# Editing a minibinder against a GSKIP domain-containing protein

The target was a GSKIP domain-containing protein from Apocrita, possibly a single domain of it: MYGNRERILDAEQWKVEAQAIIDDVKSHVHDIAISEKLQSTNSSIYLNLTTLEHLRLTIQISADGFRIIGNQHDTVTDANVAETFETPYSLLDFISPQYRQSFSSALTAKLNKLEQKQ

The starting design was a helical minibinder of 82 residues: MSRSFYYRLIGDEEVKEYAKLAKEILEEEFGVKVNLDKPDEREEVALEALDLMLKHNYKYKDDPEAFVEFVRSIIEIVREQN

A model of the two together, with the target as the first chain:
Amino acid sequence: MYGNRERILDAEQWKVEAQAIIDDVKSHVHDIAISEKLQSTNSSIYLNLTTLEHLRLTIQISADGFRIIGNQHDTVTDANVAETFETPYSLLDFISPQYRQSFSSALTAKLNKLEQKQ
Amino acid sequence: MSRSFYYRLIGDEEVKEYAKLAKEILEEEFGVKVNLDKPDEREEVALEALDLMLKHNYKYKDDPEAFVEFVRSIIEIVREQN
């Protein structure tokens, strides 16, 4: 059986990976942090996200990707999760129009710097 | 600064392909070398732009031509503003 992927982590390694994701997107959201109430496991970790629109969500990160698991912070619903995203960027792009604007503005600003003559 | 979770999750080969395309466009359009080893001030901006472009590749998975069109469209918008 072939299936050895880089997604096999333990609970402490999930915390390290989650923090890297937080650092990567934090300037494009209102707030994002590891949930202190929903404990990480060897298979998953939970983030509390507040978008620039002030939408509050619980995000589950696992080997399967990024899943919106709650419609508030620290919340896991019994409803089936409708969609799994491959990246935090695709999740945020889907749910947060102001994330899309913030990210696009950052890229445009970098390219403007390159366009200016030296 | 820590690397993106995305790059560690999908492996180097997929990122390398899109990184090469984005690097070539940046070097051609702006005359800047995308230098991973001790970049100067302008080359650092190019590396930051490359990183942002690669995060967008999720929309263009398996469609490098669409990725190239995206990158060029953003450059065109920037040039219209200048």
């Amino acid at each position: 059986m072939y299936g050895n992927r880089e997604r096999i982590l333990d609970a402490e390694q999930w915390k390290v990976e989650a923090q890297a994701i937080i650092d990567d997107v934090k300037s494009h959201v209102h707030d994002i942090a590891i949930s202190e109430k929903l404990q990480s496991t060897n298979s998953s970790i939970y983030l509390n996200l507040t978008t620039l629109e002030h939408l509050r969500l619980t995000i589950q990160i696992s080997a399967d990707g990024f899943r919106i698991i709650g419609n508030q912070h620290d919340t896991v619903t019994d409803a089936n999760v409708a969609e799994t995203f491959e990246t935090p960027y695709s999740l945020l792009d889907f749910i947060s129009p102001q994330y899309r604007q913030s990210f696009s503005s950052a890229l445009t600003a970098k390219l403007n710097k390159l366009e200016q003559k030296q | 600064m820590s690397r993106s979770f995305y790059y560690r999750l999908i492996g180097d080969e997929e990122v390398k392909e899109y990184a090469k395309l984005a690097k070539e466009i940046l070097e051609e359009e702006f005359g800047v070398k995308v230098n991973l080893d001790k970049p100067d001030e302008r080359e650092e901006v190019a590396l930051e732009a490359l990183d942002l472009m690669l995060k967008h590749n999720y929309k263009y998975k398996d469609d490098p031509e669409a990725f190239v069109e995206f990158v060029r469209s953003i450059i065109e918008i920037v040039r219209e503003q200048n």

On the target, the site centered on a helical stretch where the nonpolar F103, A106, L107, L111 and L114 lay among K110, N112 and E115. Beside it were a patch formed by Y89, S90 and D93 and a helix bearing E17 and D24. The binder met this surface mainly with helices 3 and 4.

All structures and outcomes here are computed predictions, not assay measurements. Each round applied edits to the baseline, meaning the best design up to that point.

## Round 1: Positions 4, 56 and 58

Three binder edits, S to E at position 4, H to Q at position 56 and Y to E at position 58, together ranked far worse than the baseline. S4, in helix 1, had made no lasting contact. In helix 3, H56 had rested against target F103, while Y58 had lain on Y89, S90 and D93 and hydrogen-bonded to D93. The variant could not be placed reliably on the target, so its contacts were unknown and no single edit could be blamed.

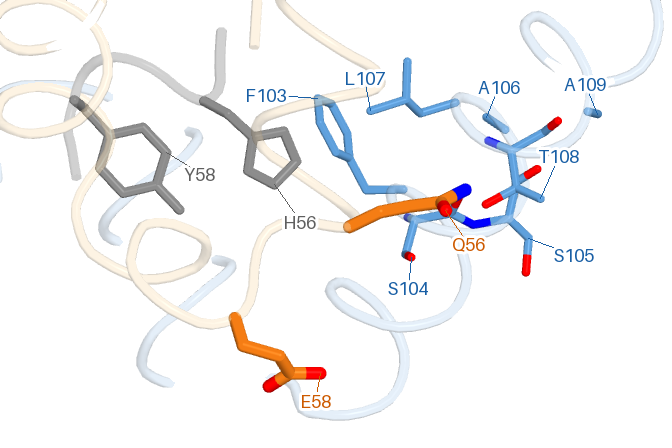
H to Q at position 56 and Y to E at position 58 are overlaid on the earlier design's pose near target F103 and L107, with old side chains gray, new ones orange and target residues blue. Only one of the repeated predictions is pictured each time, with dashes for its possible hydrogen bonds; the text follows the consensus of the predictions, so the two can differ.

## Round 2: Position 58

Made alone, Y to E at position 58 left the ranking about unchanged. The glutamate gave up the ring's contacts with target Y89, S90 and D93. It hydrogen-bonded to T87 instead and came near the like-charged E86. The tyrosine therefore seemed dispensable, and this edit alone did not account for round 1. The baseline stayed.

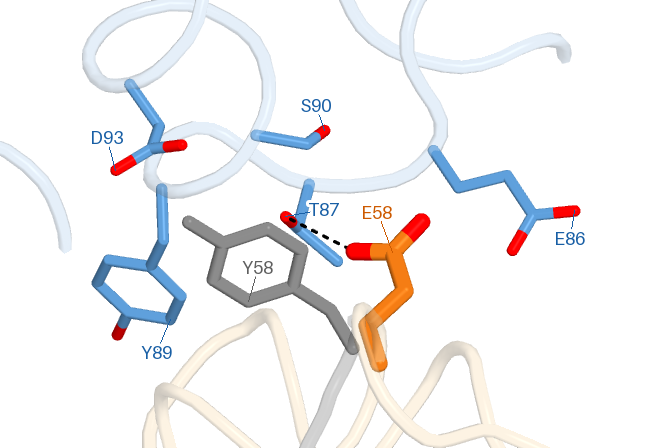
Y to E at position 58 is shown with target E86, T87, Y89, S90 and D93.

## Round 3: Positions 49, 55 and 56

A to G at position 49, K to I at position 55 and H to F at position 56, all in helix 3, were predicted to diminish binding. Binder G49, like the alanine, only grazed the target, and F56 still met target F103. I55 kept the lysine's packing on Y89 and F103 but lost its salt bridge to D24, which gained a backbone hydrogen bond with binder F5. The missing charge pair or glycine's tendency to loosen a helix may have been responsible.

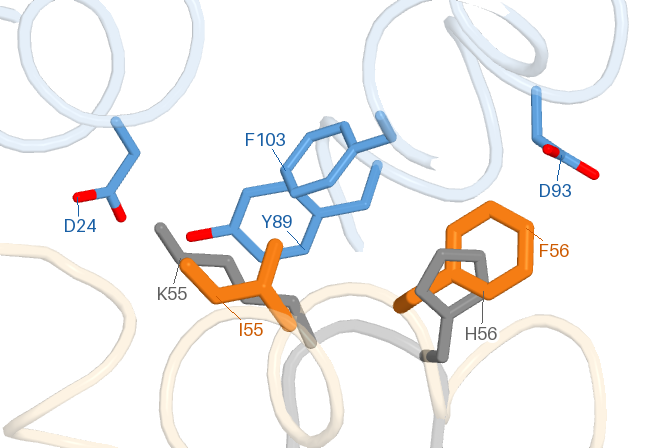
K to I at position 55 and H to F at position 56 appear with target D24, Y89, D93 and F103.

## Round 4: Positions 5, 49 and 56

The combination of F to Y at position 5, A to Q at position 49 and H to I at position 56 ranked far lower. In the baseline, F5 of helix 1 had leaned on target I21, A49 had skimmed L107, K110 and L111, and H56 had touched F103. No dependable pose emerged. Added polarity near nonpolar residues, or a β-branched isoleucine within a helix, could have contributed, but these possibilities were not separated.

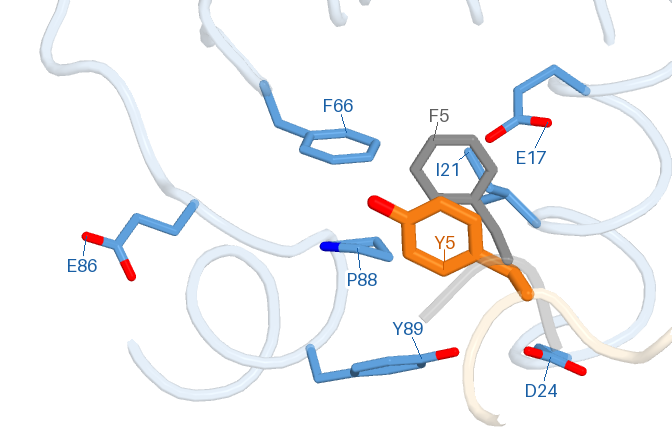
F to Y at position 5 is shown with target residues including E17, I21, D24 and Y89.

## Round 5: Position 74

A single edit in helix 4, I to Q at position 74, was predicted to impair binding severely. The isoleucine had fitted against target L107 and L111, whereas glutamine reached only L107. The binder also shifted, and its N82 lost a hydrogen bond to target N112. A polar amide is costly to bury among leucines, which suggested that this position needed a hydrophobic side chain.

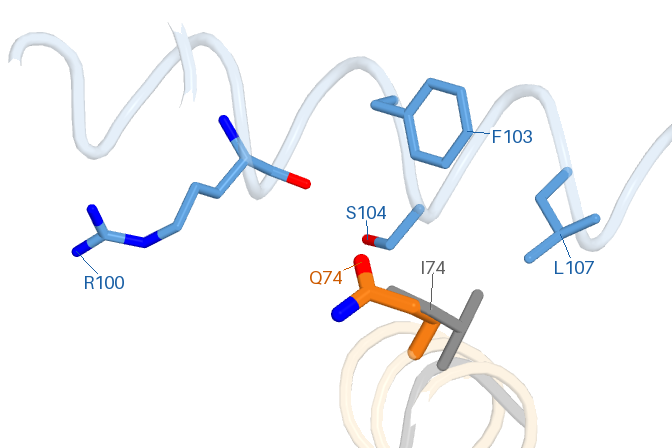
I to Q at position 74 is shown near target F103, S104 and L107, with the old binder overlaid on the new pose.

## Round 6: Position 49

With A to T at position 49, the design ranked level with the baseline and was not kept. The larger threonine turned a glancing contact into packing against target L111 and L114. Binder I75 also reached L111, while binder A46 lost touch with L114. There was evidently room for a little more bulk, but filling it brought no predicted gain.

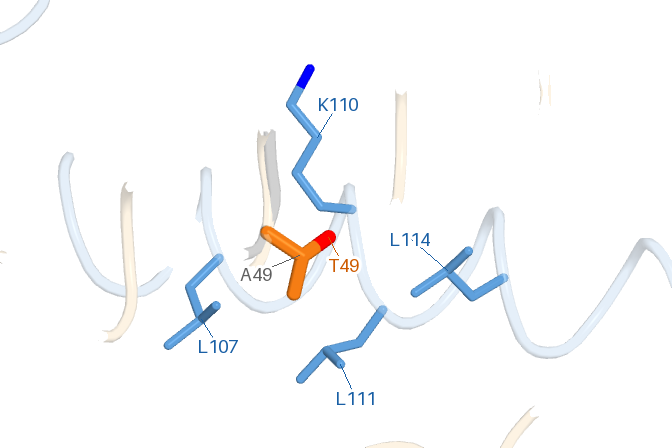
A to T at position 49 appears with target L107, K110, L111 and L114.

## Round 7: Position 48

E to Y at position 48, in helix 3, ranked far worse. The glutamate had lain along target K110 and formed a salt bridge with it. Tyrosine is bulkier and cannot supply that negative charge, and the variant had no trustworthy pose. Since this was the only edit, the charge pair was plausibly important, although a poor fit of the ring could also explain the result.

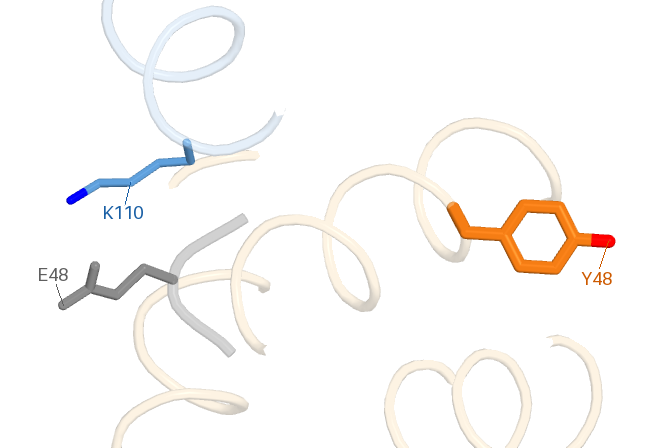
E to Y at position 48 is overlaid on the earlier design's pose beside target K110.

## Round 8: Positions 2, 58 and 81

Together, S to G at position 2, Y to L at position 58 and Q to Y at position 81 ranked lower. Position 2, in the binder's opening loop, had no regular target contact before or after. L58 traded the tyrosine's contacts for packing on target T87, and Y81 in helix 4 lost the glutamine's faint touch on T108. Because round 2 had tolerated the loss of Y58, these contacts did not clearly explain the decline.

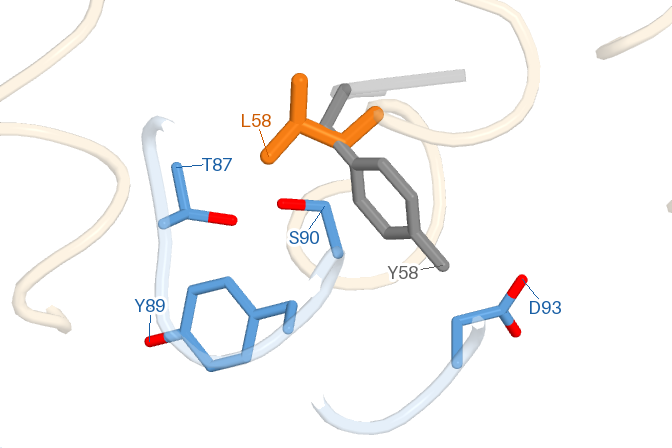
Y to L at position 58 is shown with target T87, Y89, S90 and D93.

## Round 9: Positions 5, 6 and 58

F to L at position 5, Y to L at position 6 and Y to E at position 58 made no appreciable difference to predicted binding. The two leucines in helix 1 no longer reached target I21 and Y89, and E58 again sat near target E86. Three aromatic side chains had gone without a net penalty, suggesting that they contributed little. The starting design remained the baseline.

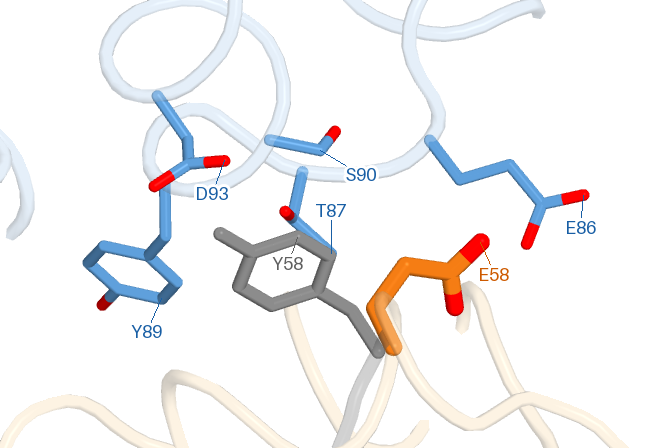
Y to E at position 58 appears among target E86, T87, Y89, S90 and D93.

## Round 10: Positions 3, 8 and 70

The edits R to K at position 3, R to L at position 8 and F to L at position 70 were predicted to diminish binding sharply. R3, in the opening loop, had held no stable contact. R8 in helix 1 had formed a salt bridge with target E17, and F70 in helix 4 had packed against L107. Losing the charge or shrinking the hydrophobic side chain might have mattered, but no reliable pose was available to tell them apart.

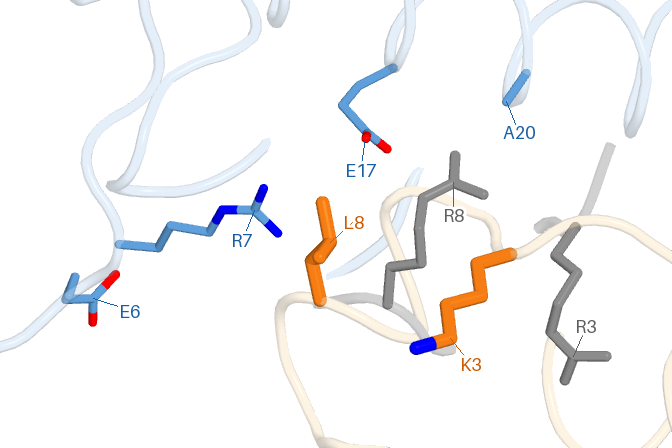
R to L at position 8 and R to K at position 3 are shown with target E6, R7, E17 and A20.

## Round 11: Positions 5, 53 and 79

A variant carrying F to Y at position 5, M to R at position 53 and R to K at position 79 ranked far below the baseline. F5 had touched target I21, M53 in helix 3 had nestled against L107 and L111, and R79 in helix 4 had paired with E115. The variant's placement was uncertain. Putting a charge against two leucines was a likely liability, though Y5 had now appeared in two large declines and could not be excluded.

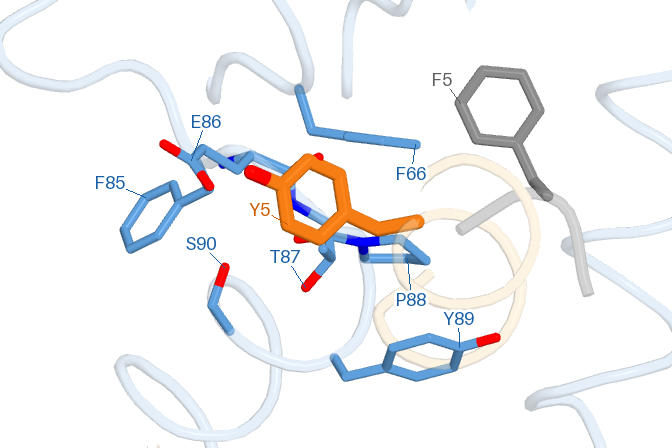
F to Y at position 5 is overlaid on the earlier design's pose near target F66, P88 and Y89.

## Round 12: Position 46

A to R at position 46, in helix 3, ranked much worse. Both side chains packed against target L114, so the contacts alone did not explain the drop. One inference was that a long, charged side chain fitted poorly where a methyl group had sat against a leucine.

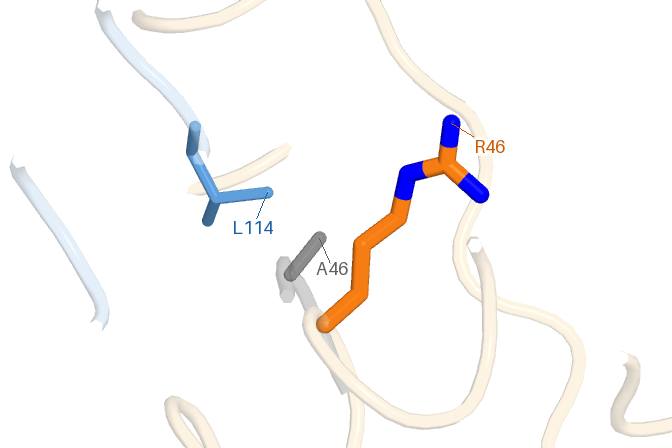
A to R at position 46 is shown beside target L114.

## Round 13: Position 79

On its own, R to K at position 79 ranked about the same, and the baseline was retained. Lysine preserved the salt bridge to target E115 without the arginine's additional packing. Either positive side chain appeared adequate, which pointed to the other edits, or the combination, as the source of the decline in round 11.

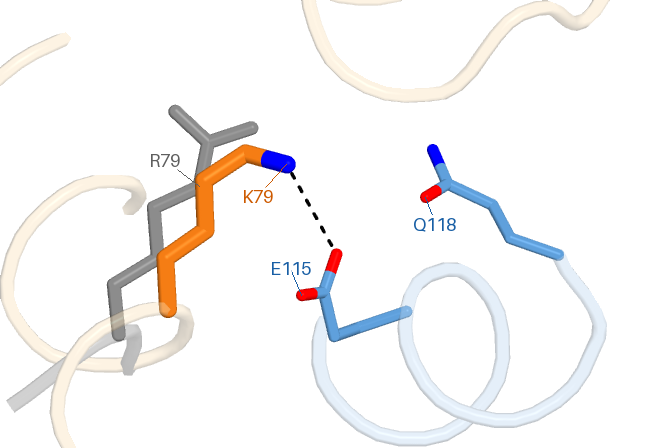
R to K at position 79 appears with target E115 and Q118.

## Round 14: Positions 6, 11 and 70

Y to L at position 6, G to K at position 11 and F to W at position 70 were together predicted to boost binding. L6 gave up the contact with target Y89, and position 11, also in helix 1, had no persistent contact as either residue. W70 packed against L107, as the phenylalanine had. The larger ring may have filled that space better, or replacing glycine may have steadied helix 1, but neither edit was tested alone. All three were carried into the new baseline.

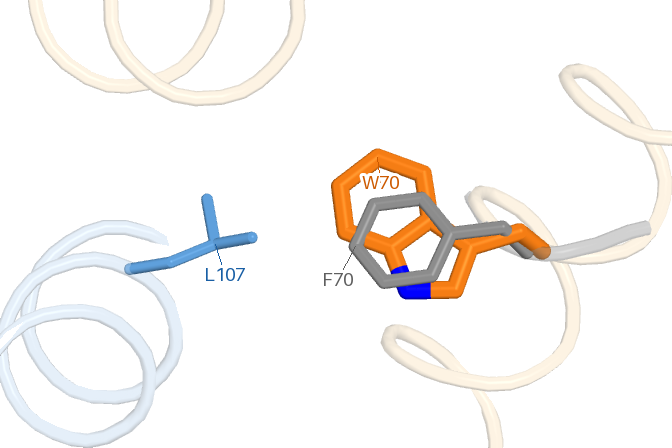
F to W at position 70 is shown against target L107.

## Round 15: Position 59

K to T at position 59, in helix 3, was predicted to impair binding relative to the new baseline. The lysine's salt bridge with target D93 became a hydrogen bond. Elsewhere, binder E29 and R42 gained contacts with target Q118, V78 packed on E115, and binder D51 no longer lay close to the like-charged D24. These changes did not compensate, suggesting that D93 was better matched by a positive charge.

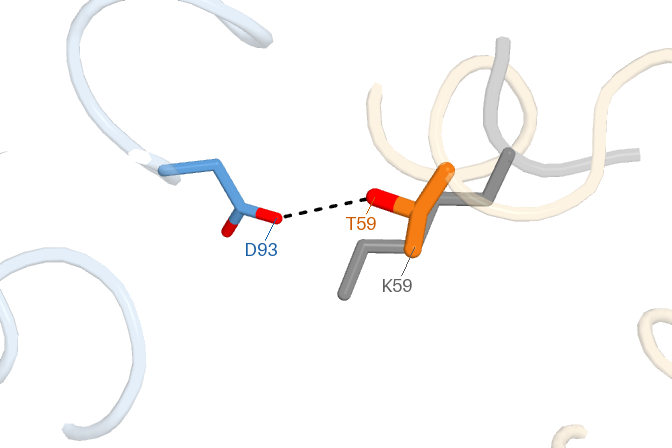
K to T at position 59 appears beside target D93.

## Round 16: Position 52

The ranking held steady after L to Y at position 52, in helix 3, so the leucine stayed. Tyrosine kept the packing on target F103, A106 and L107, extended it to H28 and K110, and hydrogen-bonded to H28. The site accommodated a ring, but a wider contact surface did not translate into stronger predicted binding.

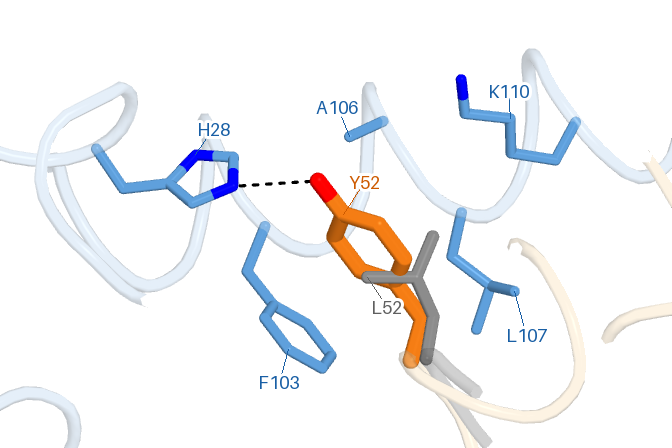
L to Y at position 52 is shown with target H28, F103, A106, L107 and K110.

## Round 17: Position 56

H to Q at position 56 ranked higher and became the baseline. Glutamine packed on target F103 as histidine had, while binder K61 lost its salt bridge to target E86. The contacts offered no clear reason for the gain, though glutamine's flexibility and suitability for helices may have helped. This edit had also been part of round 1, on the earlier baseline, showing that a poorly ranked combination could conceal a useful edit.

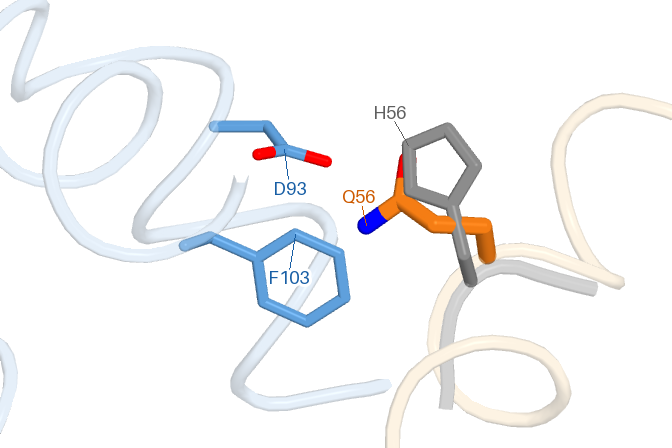
H to Q at position 56 appears with target D93 and F103.

## The resulting design

The best design came from round 17: MSRSFLYRLIKDEEVKEYAKLAKEILEEEFGVKVNLDKPDEREEVALEALDLMLKQNYKYKDDPEAFVEWVRSIIEIVREQN

It carried Y to L at position 6, G to K at position 11, H to Q at position 56 and F to W at position 70. It ranked far better than the start, and its interface was predicted with confidence.

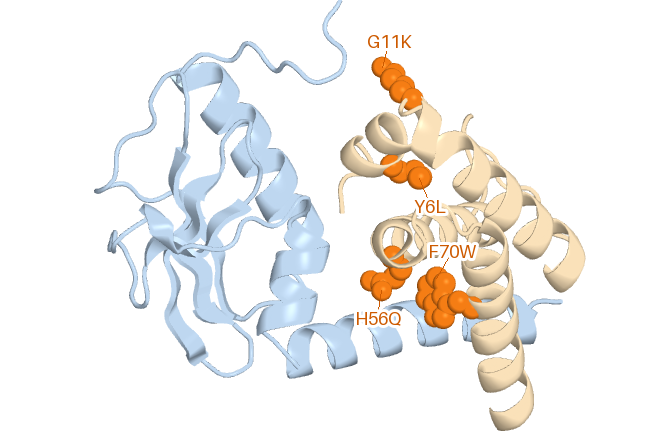
The whole final complex is shown with the target pale blue, the binder pale orange and the side chains that differ from the start as orange spheres.

## What the target wants

The predictions favored hydrophobic cover for the target's F103, L107, L111 and L114, supplied by binder F30, V45, A46, L52, M53, W70, I74 and V78. Single edits gave the clearest support for a nonpolar residue at position 74 and for small alanine over arginine at position 46. Glutamine was preferred to histidine at position 56, while tryptophan at position 70 was supported only as part of a group.

Around this core, the predictions favored complementary charges: binder E48 opposite target K110, K59 opposite D93, and arginine or lysine at position 79 opposite E115. Binder K55 opposite D24 was also worth keeping, on less direct evidence. Position 58 accepted tyrosine or glutamate, and extra contacts at positions 49 and 52 brought no advantage. The edits to avoid were those that put polar or charged side chains against the target's leucines or removed the charge pairs with K110 and D93.